Nanobody design against a YopX protein domain-containing protein

This site on a YopX protein domain-containing protein posed a problem of mixed chemistry. Its strands and loops carried aliphatic and aromatic side chains among several acidic ones, so a binder had to cover nonpolar surface without burying charged groups that lacked a partner.

Target sequence: MKIGTDKNGKEIKIGDVLLYRELVGTEVEDEGDEVEYEEFDHYIQVLEKDNEVIVCDLDSDEWWFLHQFSFSDYKIVSDY

Starting nanobody (VHH) sequence: EVQLVESGGGLVQAGGSLRLSCVASGITALPAIMAWYRQPPGNERDWVATIIGGSTAYADSVKGRFTVSRDNAKNTLYLQMNSLEPEDTATYYCWDKFFDIWGQGTLVTVSS

The two are predicted to dock like this:
């Protein structure tokens, strides 16, 4: 079963861990509308349970069925 | 159905070694976050070690003596226990964070 591709076009396999690094900008009002950025790393793992592919959030207890999830901002990582 | 099954427990003399195995079934790949716990007779379940991907962490009481590792091809988590002490006597459990599943445990008895 094809699962999908990561943001670099690499084919995703069962067991892969993926990373989305979110940059969140906030305006600093006292400094002439200057924007500051914070990084938030979001890790998921693709698993198969009872012949269903699921996507598991590694930082919480959340999970999704494959069709509920988009990998477009994620990249496969090997050193998690 | 996802299941975890521990094995490798037994009776061993103080100073000896054992390797425990935790085989995961009902899944195609081992979850990234797993741990070992132990329950001494008549006591509460205590954390022993956690593996998060390739990173490991250990309780102070076992550091330098126990090593957790994984073999993803075999869907198996290992706990290598060296320099065993009578205080290590317990039923050992593997645990998976995401599915919150425990194995049935394997008994380790360390005699003096």
């Amino acid at each position: 079963m094809k699962i999908g591709t990561d943001k670099n076009g690499k084919e995703i396999k069962i067991g892969d861990v993926l990373l989305y690094r979110e940059l969140v900008g906030t305006e600093v009002e006292d400094e002439g509308d200057e924007v500051e950025y914070e990084e938030f790393d979001h890790y998921i793992q693709v698993l198969e349970k009872d012949n269903e592919v699921i996507v598991c959030d590694l930082d919480s207890d959340e999970w999704w069925f494959l069709h509920q999830f988009s990998f477009s901002d994620y990249k496969i990582v090997s050193d998690y | 159905e996802v299941q975890l099954v521990e094995s490798g427990g037994g009776l061993v003399q103080a100073g000896g070694s054992l390797r425990l195995s935790c085989v995961a079934s009902g899944i195609t790949a081992l979850p990234a976050i797993m741990a070992w716990y132990r329950q001494p007779p008549g006591n509460e379940r205590d954390w022993v070690a956690t593996i998060i991907g390739g990173s490991t962490a250990y309780a102070d009481s076992v550091k330098g003596r126990f090593t957790v590792s994984r073999d993803n091809a075999k869907n198996t988590l290992y706990l290598q226990m060296n320099s065993l002490e009578p205080e290590d006597t317990a039923t050992y459990y593997c645990w998976d964070k995401f599915f919150d599943i425990w194995g049935q445990g394997t008994l380790v008895t360390v005699s003096s």

Every gain, loss and neutral result below, like every structure, was estimated by computation rather than measured. Each mutant was made from, and compared with, the incumbent, meaning the best design up to that point. All swaps were in the binder, and target residues are identified as such.

Mutant 1. Gly26Pro and Pro31Ser, both in CDR1, were together predicted to weaken binding. Gly26 had only grazed target Glu48, Lys49 and Asp50, and Pro31 had made little contact with target Gln45 and Leu47. The mutant could not be placed reliably on the target. Proline restricts the backbone, so adding one and removing another may have changed the loop's shape.

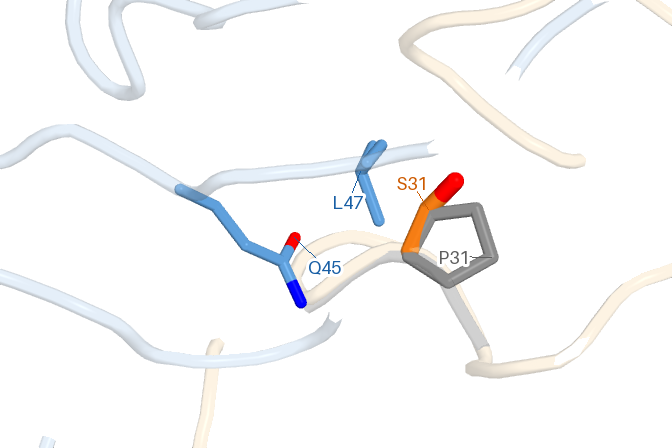
Pro31Ser is shown with the old side chain in gray, the new one in orange, and target Gln45 and Leu47 in blue. These views use one predicted model apiece and draw its polar contacts as dashes; some don't hold up in repeat predictions, and the text doesn't count them.

Mutant 2. Ala32Val in CDR1 with Lys97Leu in CDR3 had a strongly negative predicted effect. Ala32 had rested against target Leu58 and Tyr80 and made a backbone hydrogen bond to target Gln45, while Lys97 had formed a salt bridge with target Asp61. Leucine could not supply that charge, and valine added bulk, but with no dependable model of the complex, the blame could not be divided.

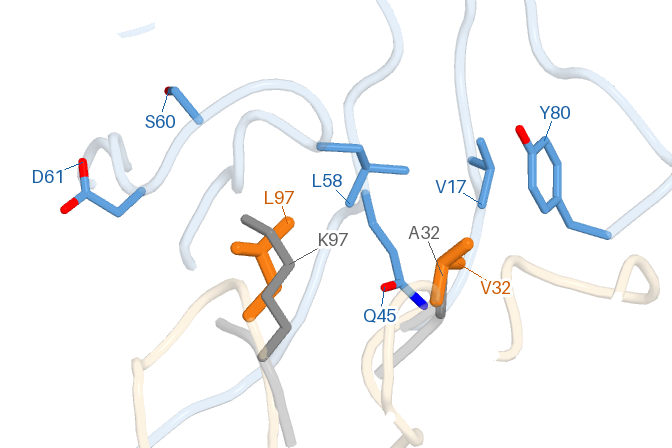
Ala32Val and Lys97Leu are shown with target Gln45, Leu58, Asp61 and Tyr80.

Mutant 3. Gly26Lys with Ala32Thr was predicted to be severely damaging. No trustworthy binding geometry emerged, so there was no evidence that the lysine reached the nearby target acids Glu48 and Asp50. Threonine put a branched, polar group where a methyl had met target Leu58 and Tyr80, which may have been a poor fit.

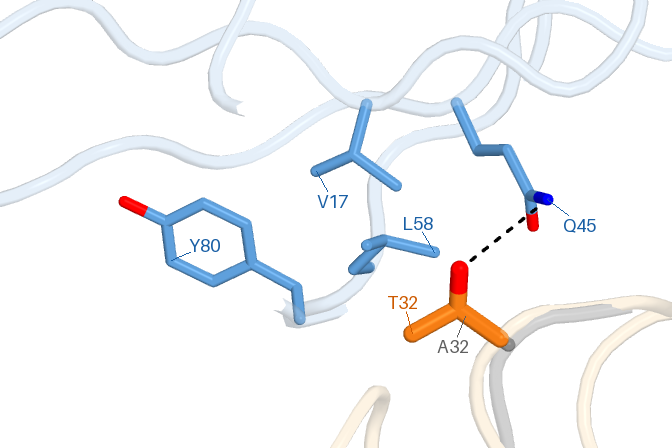
Ala32Thr is shown with target Val17, Gln45, Leu58 and Tyr80.

Mutant 4. Ala29Pro in CDR1 and Ala57Thr in CDR2 were together predicted to strengthen binding. Whereas alanine had touched target Ile14, proline also reached target Gly15 and Leu47. Gly26 and Thr28 gained backbone-to-backbone hydrogen bonds with target Asp50 and Glu48, respectively, and Ile27 settled against target Leu47. In exchange, Thr28 lost its earlier bond to target Glu48 and its contact with target Ile14, and Leu30 lost a backbone bond to target Gln45. Proline plausibly held CDR1 in a shape suited to pairing with the target backbone. Position 57 made no lasting contact in either form, although its contribution was not isolated. Both swaps were carried forward.

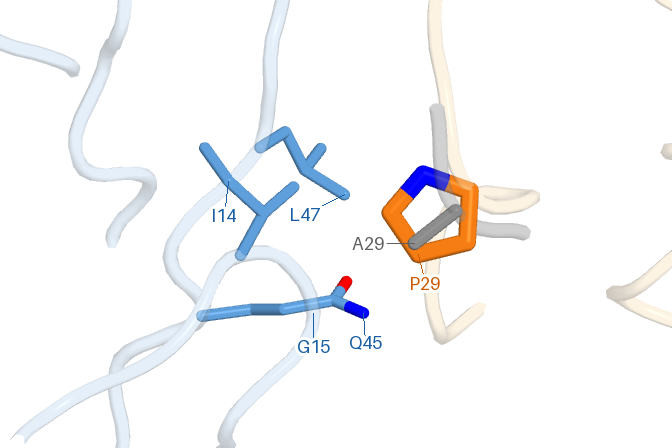
Ala29Pro is shown with target Ile14, Gly15, Gln45 and Leu47.

Mutant 5. Thr28Phe was predicted to be tolerated, with binding about unchanged. The ring lay against target Ile14, whereas threonine had leaned on target Glu48, and the backbone bond to that glutamate survived. Elsewhere, Phe99 lost contact with target Ile54. Position 28 seemed to work mainly through its backbone, and the incumbent kept threonine.

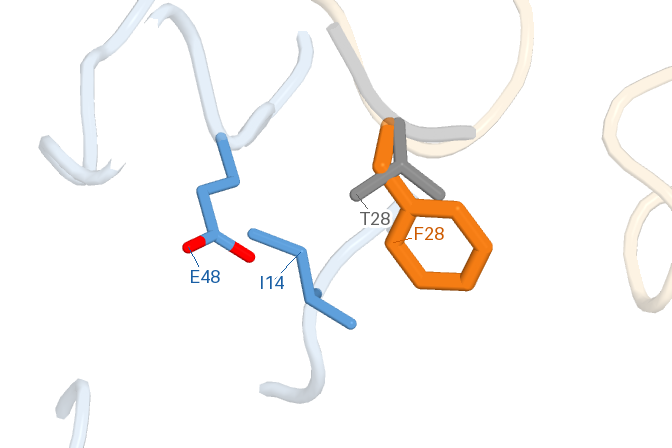
Thr28Phe is shown with target Ile14 and Glu48.

Mutant 6. Leu30Asn with Pro31Arg was predicted to weaken binding greatly. Leu30 had only brushed target Gln45 and Leu47, but Pro31 had sat against that leucine. The new contacts could not be established. Putting polar and charged side chains beside a nonpolar residue, while giving up proline's stiffness, offered a possible explanation.

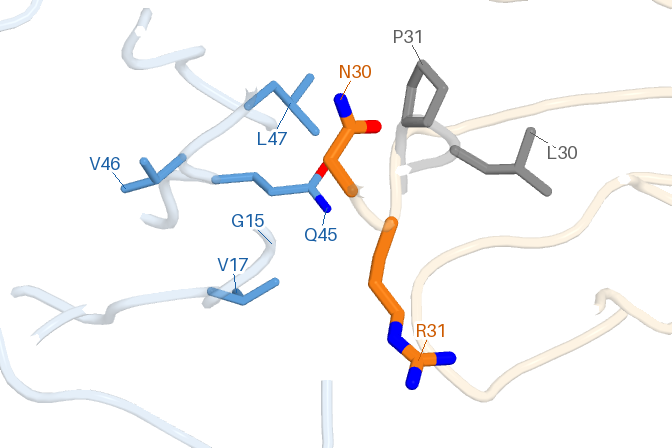
Leu30Asn and Pro31Arg are laid onto the earlier design's pose, with target Gln45, Val46 and Leu47.

Mutant 7. For Ala32Ile, the predicted effect was negative. Isoleucine retained alanine's contacts and added packing against target Val17 and Gln45. However, Gly54 in CDR2 lost its backbone bond with target Tyr80, and Phe99 parted from target Ile54. The extra bulk apparently bought local contact at the expense of the fit elsewhere.

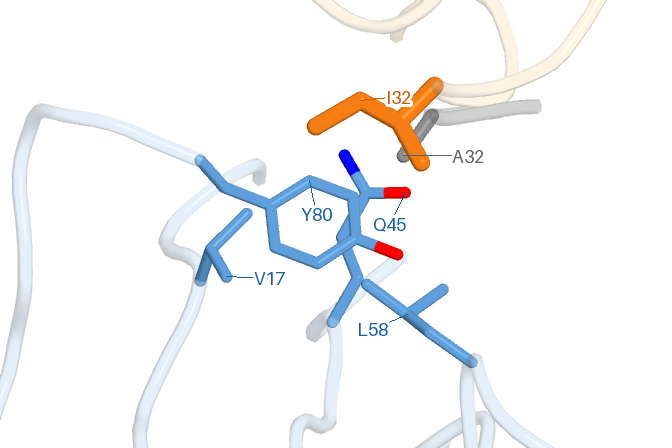
Ala32Ile is shown with target Val17, Gln45, Leu58 and Tyr80.

Mutant 8. Gly26Asp in CDR1 with Phe98Ile in CDR3 was predicted to be advantageous. Asp26 kept the backbone bond with target Asp50, although it brought two negative charges close together. Phe98 had covered target Cys56, Asp61, Glu62 and Trp63, whereas isoleucine met target Cys56 and Leu58. Less nonpolar bulk against the acids, or a less flexible backbone at position 26, might have helped, but neither swap was tested alone. Both entered the incumbent.

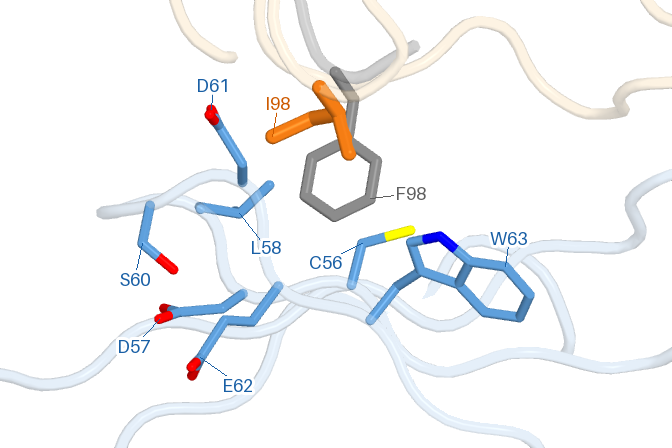
Phe98Ile is shown with target Cys56, Leu58, Asp61, Glu62 and Trp63.

Mutant 9. Gly54Trp in CDR2 was predicted to be highly damaging. The backbone bond with target Tyr80 persisted and the indole gained no packing partner, so the contacts did not explain the result. Glycine may have allowed a loop conformation that was costly for tryptophan.

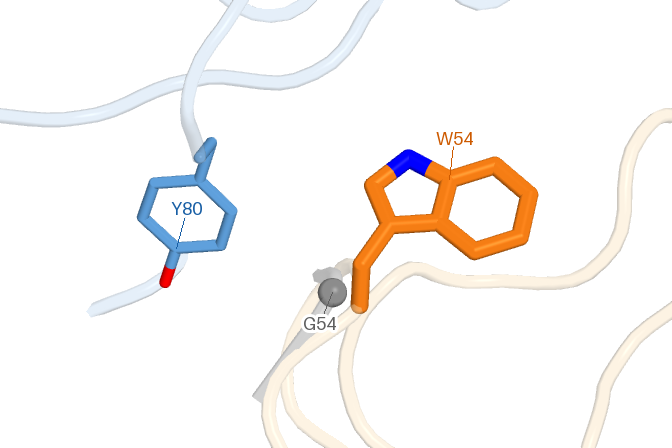
Gly54Trp is shown with target Tyr80.

Mutant 10. The reversion Pro29Ala was predicted to weaken binding sharply. Alanine held on to target Ile14 but no longer reached target Gly15 or Leu47. Thr28 and Leu30 regained their starting contacts, while Glu1 and Asp26 lost their backbone bonds to target Asp50 and Val2 left target Lys49. This single swap isolated the value of proline and suggested that it positioned both CDR1 and the binder's N-terminus.

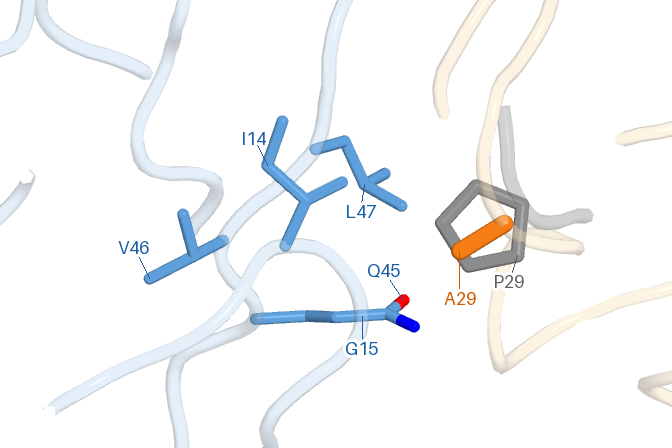
Pro29Ala is shown with target Ile14, Gly15 and Leu47.

Mutant 11. The predicted effect of Ile98Met was positive. Methionine stayed against target Cys56 and touched target Asp61 in place of target Leu58. Its flexible, unbranched chain may have suited this boundary between nonpolar and acidic surface, although the contacts alone gave no clear reason. Met98 was carried forward.

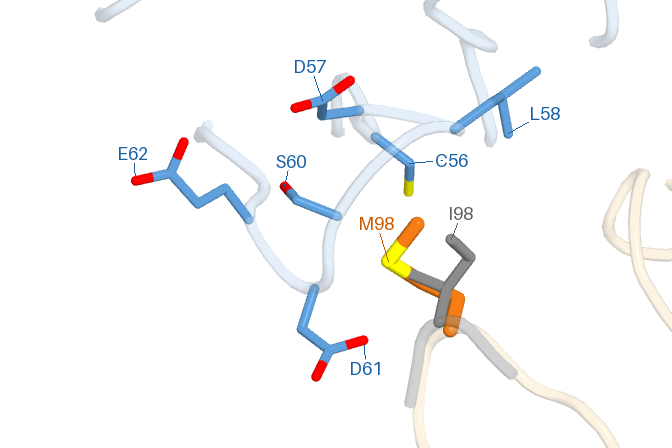
Ile98Met is shown with target Cys56, Leu58 and Asp61.

Mutant 12. Pro29Ile with Phe99Gln had a large negative predicted effect. In CDR3, Phe99 had spanned target Lys49, Ile54, Cys56 and Trp63, a largely nonpolar patch that an amide would probably cover poorly. The proline against target Ile14, Gly15 and Leu47 was removed as well. The modelled complex was too uncertain to show what replaced these contacts.

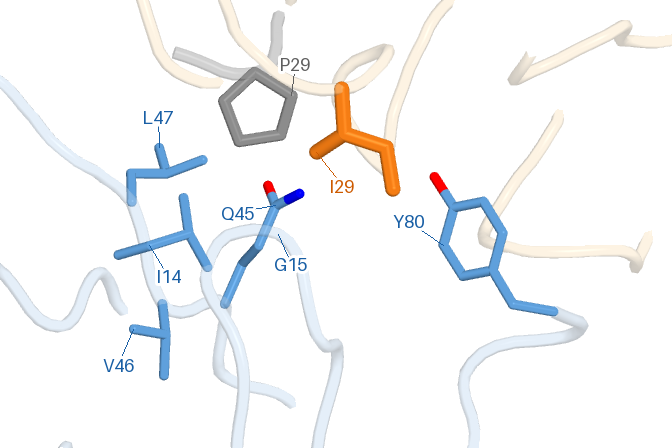
Pro29Ile is shown with target Ile14, Gly15 and Leu47.

Mutant 13. Ala32Leu with Met98Phe was predicted to weaken binding substantially. Leucine added target Val17 to alanine's partners, and phenylalanine added target Glu62 and Trp63 to methionine's. Yet Pro31 came away from target Leu47, Ile33 left target Leu58, and Gly54 lost its bond with target Tyr80. As with Ala32Ile, larger side chains seemed to displace other parts of the binder, though either swap could have contributed.

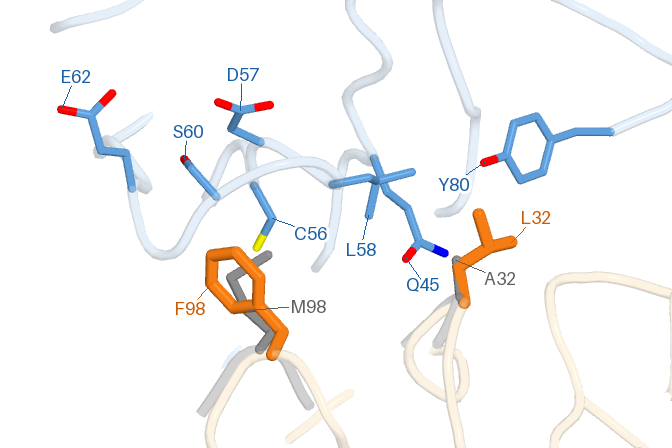
Ala32Leu and Met98Phe are shown with target Gln45, Cys56, Leu58, Glu62 and Tyr80.

Mutant 14. Pro29Ala with Met34Val, both in CDR1, was predicted to be very damaging. Met34 had made no consistent contact with the target, and the mutant had no reliable placement. Losing the proline against target Ile14, Gly15 and Leu47 had already been costly alone, so the role of valine remained unknown.

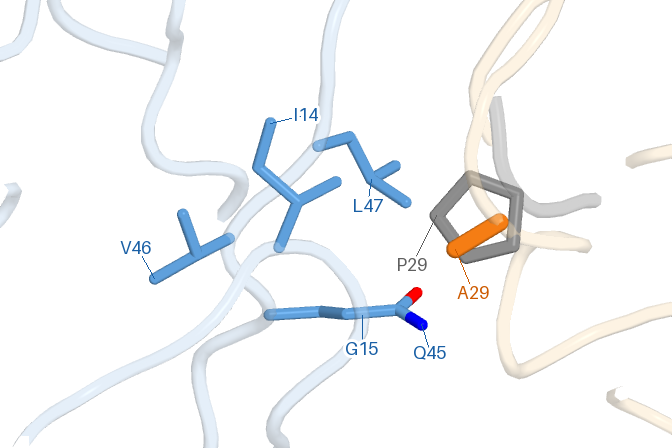
Pro29Ala is shown with target Ile14, Gly15, Gln45 and Leu47.

Mutant 15. For Pro31Ala with Gly54Phe, the predicted effect was strongly negative. Pro31 had contacted target Leu47, and Gly54 had bonded to the backbone of target Tyr80, but the new arrangement could not be resolved. The result echoed the earlier aromatic swap at position 54, although removing the proline could also have mattered.

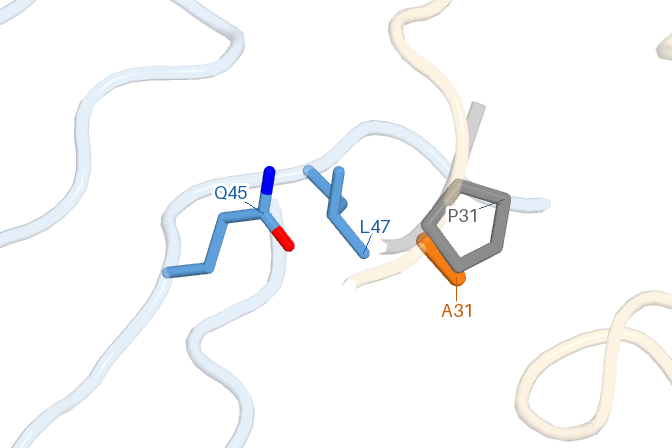
Pro31Ala is shown with target Gln45 and Leu47.

Mutant 16. Ile27Thr in CDR1 was predicted to weaken binding severely. Isoleucine had lain against target Leu47 and Lys49, and the mutant yielded no convincing complex. Threonine is similarly branched but smaller and polar, which suggested a need for hydrocarbon against the leucine and the aliphatic stem of the lysine.

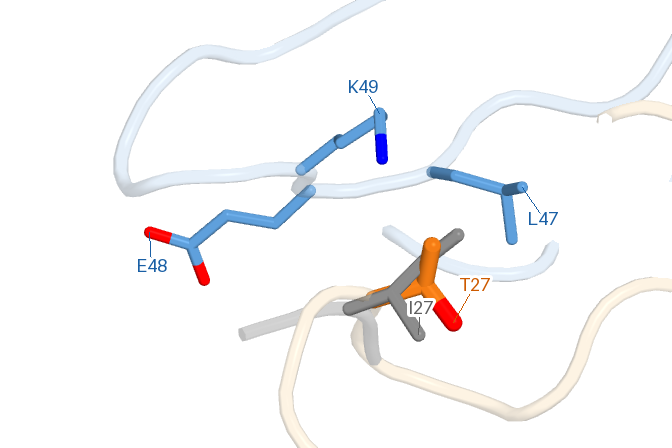
Ile27Thr is shown with target Leu47, Glu48 and Lys49.

Mutant 17. Asp26Gly with Pro29Val was predicted to be highly damaging. Glycine kept the backbone bond with target Asp50 and removed the like-charge pairing, while valine reached target Ile14 and Gly15 but missed target Leu47. Thr28 gained a hydrogen bond and packing with target Glu48, and Leu30 bonded again to target Gln45. Meanwhile, Ile27, Pro31 and Phe99 lost contact with target Lys49, Leu47 and Cys56, respectively. Without proline, the loop appeared to slip partway toward its starting arrangement.

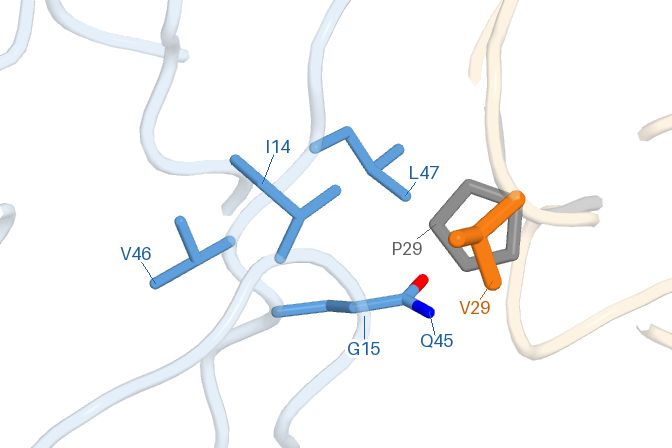
Pro29Val is shown with target Ile14, Gly15 and Leu47.

Mutant 18. Thr28Tyr with Pro29Phe was predicted to weaken binding greatly. The model was too doubtful to show whether the backbone bond to target Glu48, or the contacts with target Ile14, Gly15 and Leu47, survived. Since an aromatic ring had been tolerated at position 28, replacing the proline was the likelier cause.

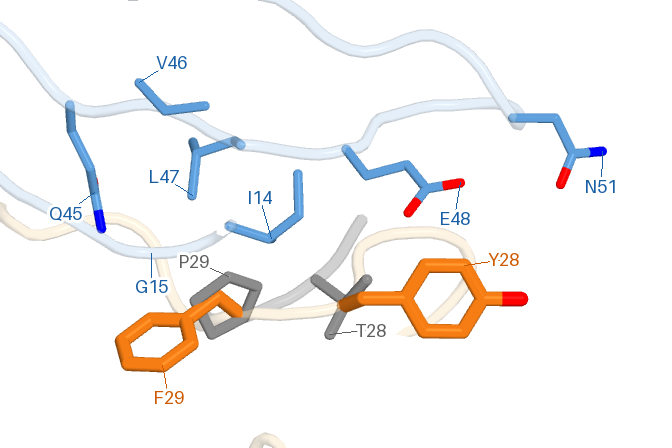
Thr28Tyr and Pro29Phe are shown with target Ile14, Gly15, Leu47 and Glu48.

Mutant 19. Ala32Trp with Ile33Phe had a negative predicted effect. Tryptophan reached target Val17 as well as target Leu58 and Tyr80, but lacked the backbone bond to target Gln45. Phe33 did not maintain isoleucine's contact with target Leu58. Pro29, Pro31 and Ile52 also separated from target Ile14, Leu47 and Tyr80, respectively, suggesting that the added bulk had shifted the binder.

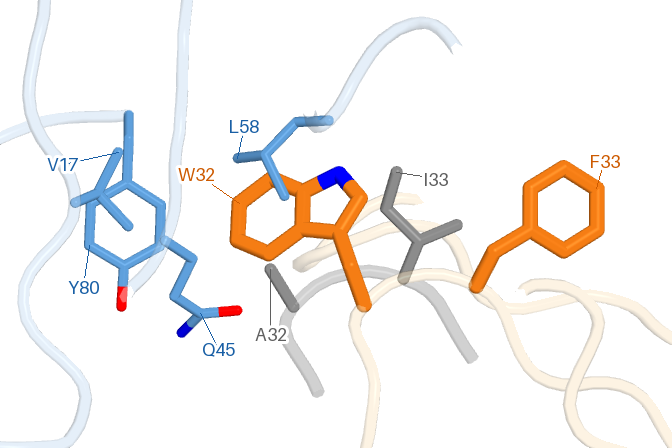
Ala32Trp and Ile33Phe are shown with target Val17, Gln45, Leu58 and Tyr80.

The best design overall was mutant 11, which differed from the start by Gly26Asp, Ala29Pro, Ala57Thr and Phe98Met. It was predicted to bind far better than the starting nanobody, and its interface was modelled with confidence.

Final sequence: EVQLVESGGGLVQAGGSLRLSCVASDITPLPAIMAWYRQPPGNERDWVATIIGGSTTYADSVKGRFTVSRDNAKNTLYLQMNSLEPEDTATYYCWDKMFDIWGQGTLVTVSS

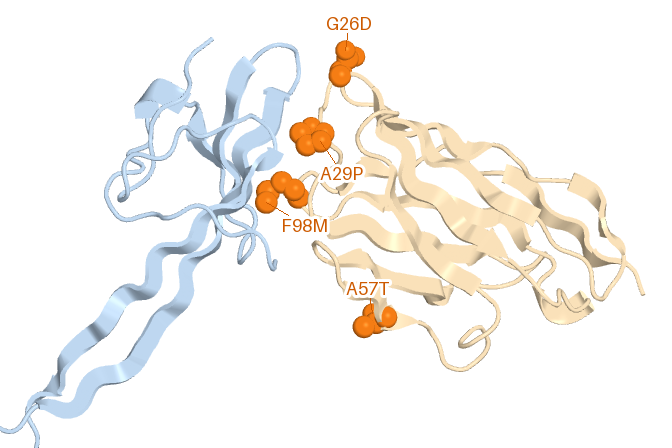
The whole final complex is shown with the target in pale blue, the binder in pale orange, and the side chains that differ from the start as orange spheres.

The predictions favored a binder whose CDR1 paired with the target backbone while covering the adjacent nonpolar surface. Positions 26 and 28 supplied backbone bonds to target Asp50 and Glu48 and allowed some variation in side chain. Ile27, Pro29 and Pro31 gathered around target Leu47, with single swaps supporting a hydrophobic residue at 27 and proline at 29. Small residues were preferred near target Tyr80, namely alanine at 32 and glycine at 54. In CDR3, methionine was favored over isoleucine at 98, against target Cys56, and aromatic Phe99 covered the patch around target Ile54 and Trp63, although it was never changed alone.

The predictions argued against replacing Pro29, making position 27 polar, or enlarging positions 32 and 54. Changes to Pro31 and Phe99 also looked risky, on the weaker evidence of paired swaps. At this site, they favored compact nonpolar side chains that preserved the backbone hydrogen bonds over bulk that gained local contacts while losing others.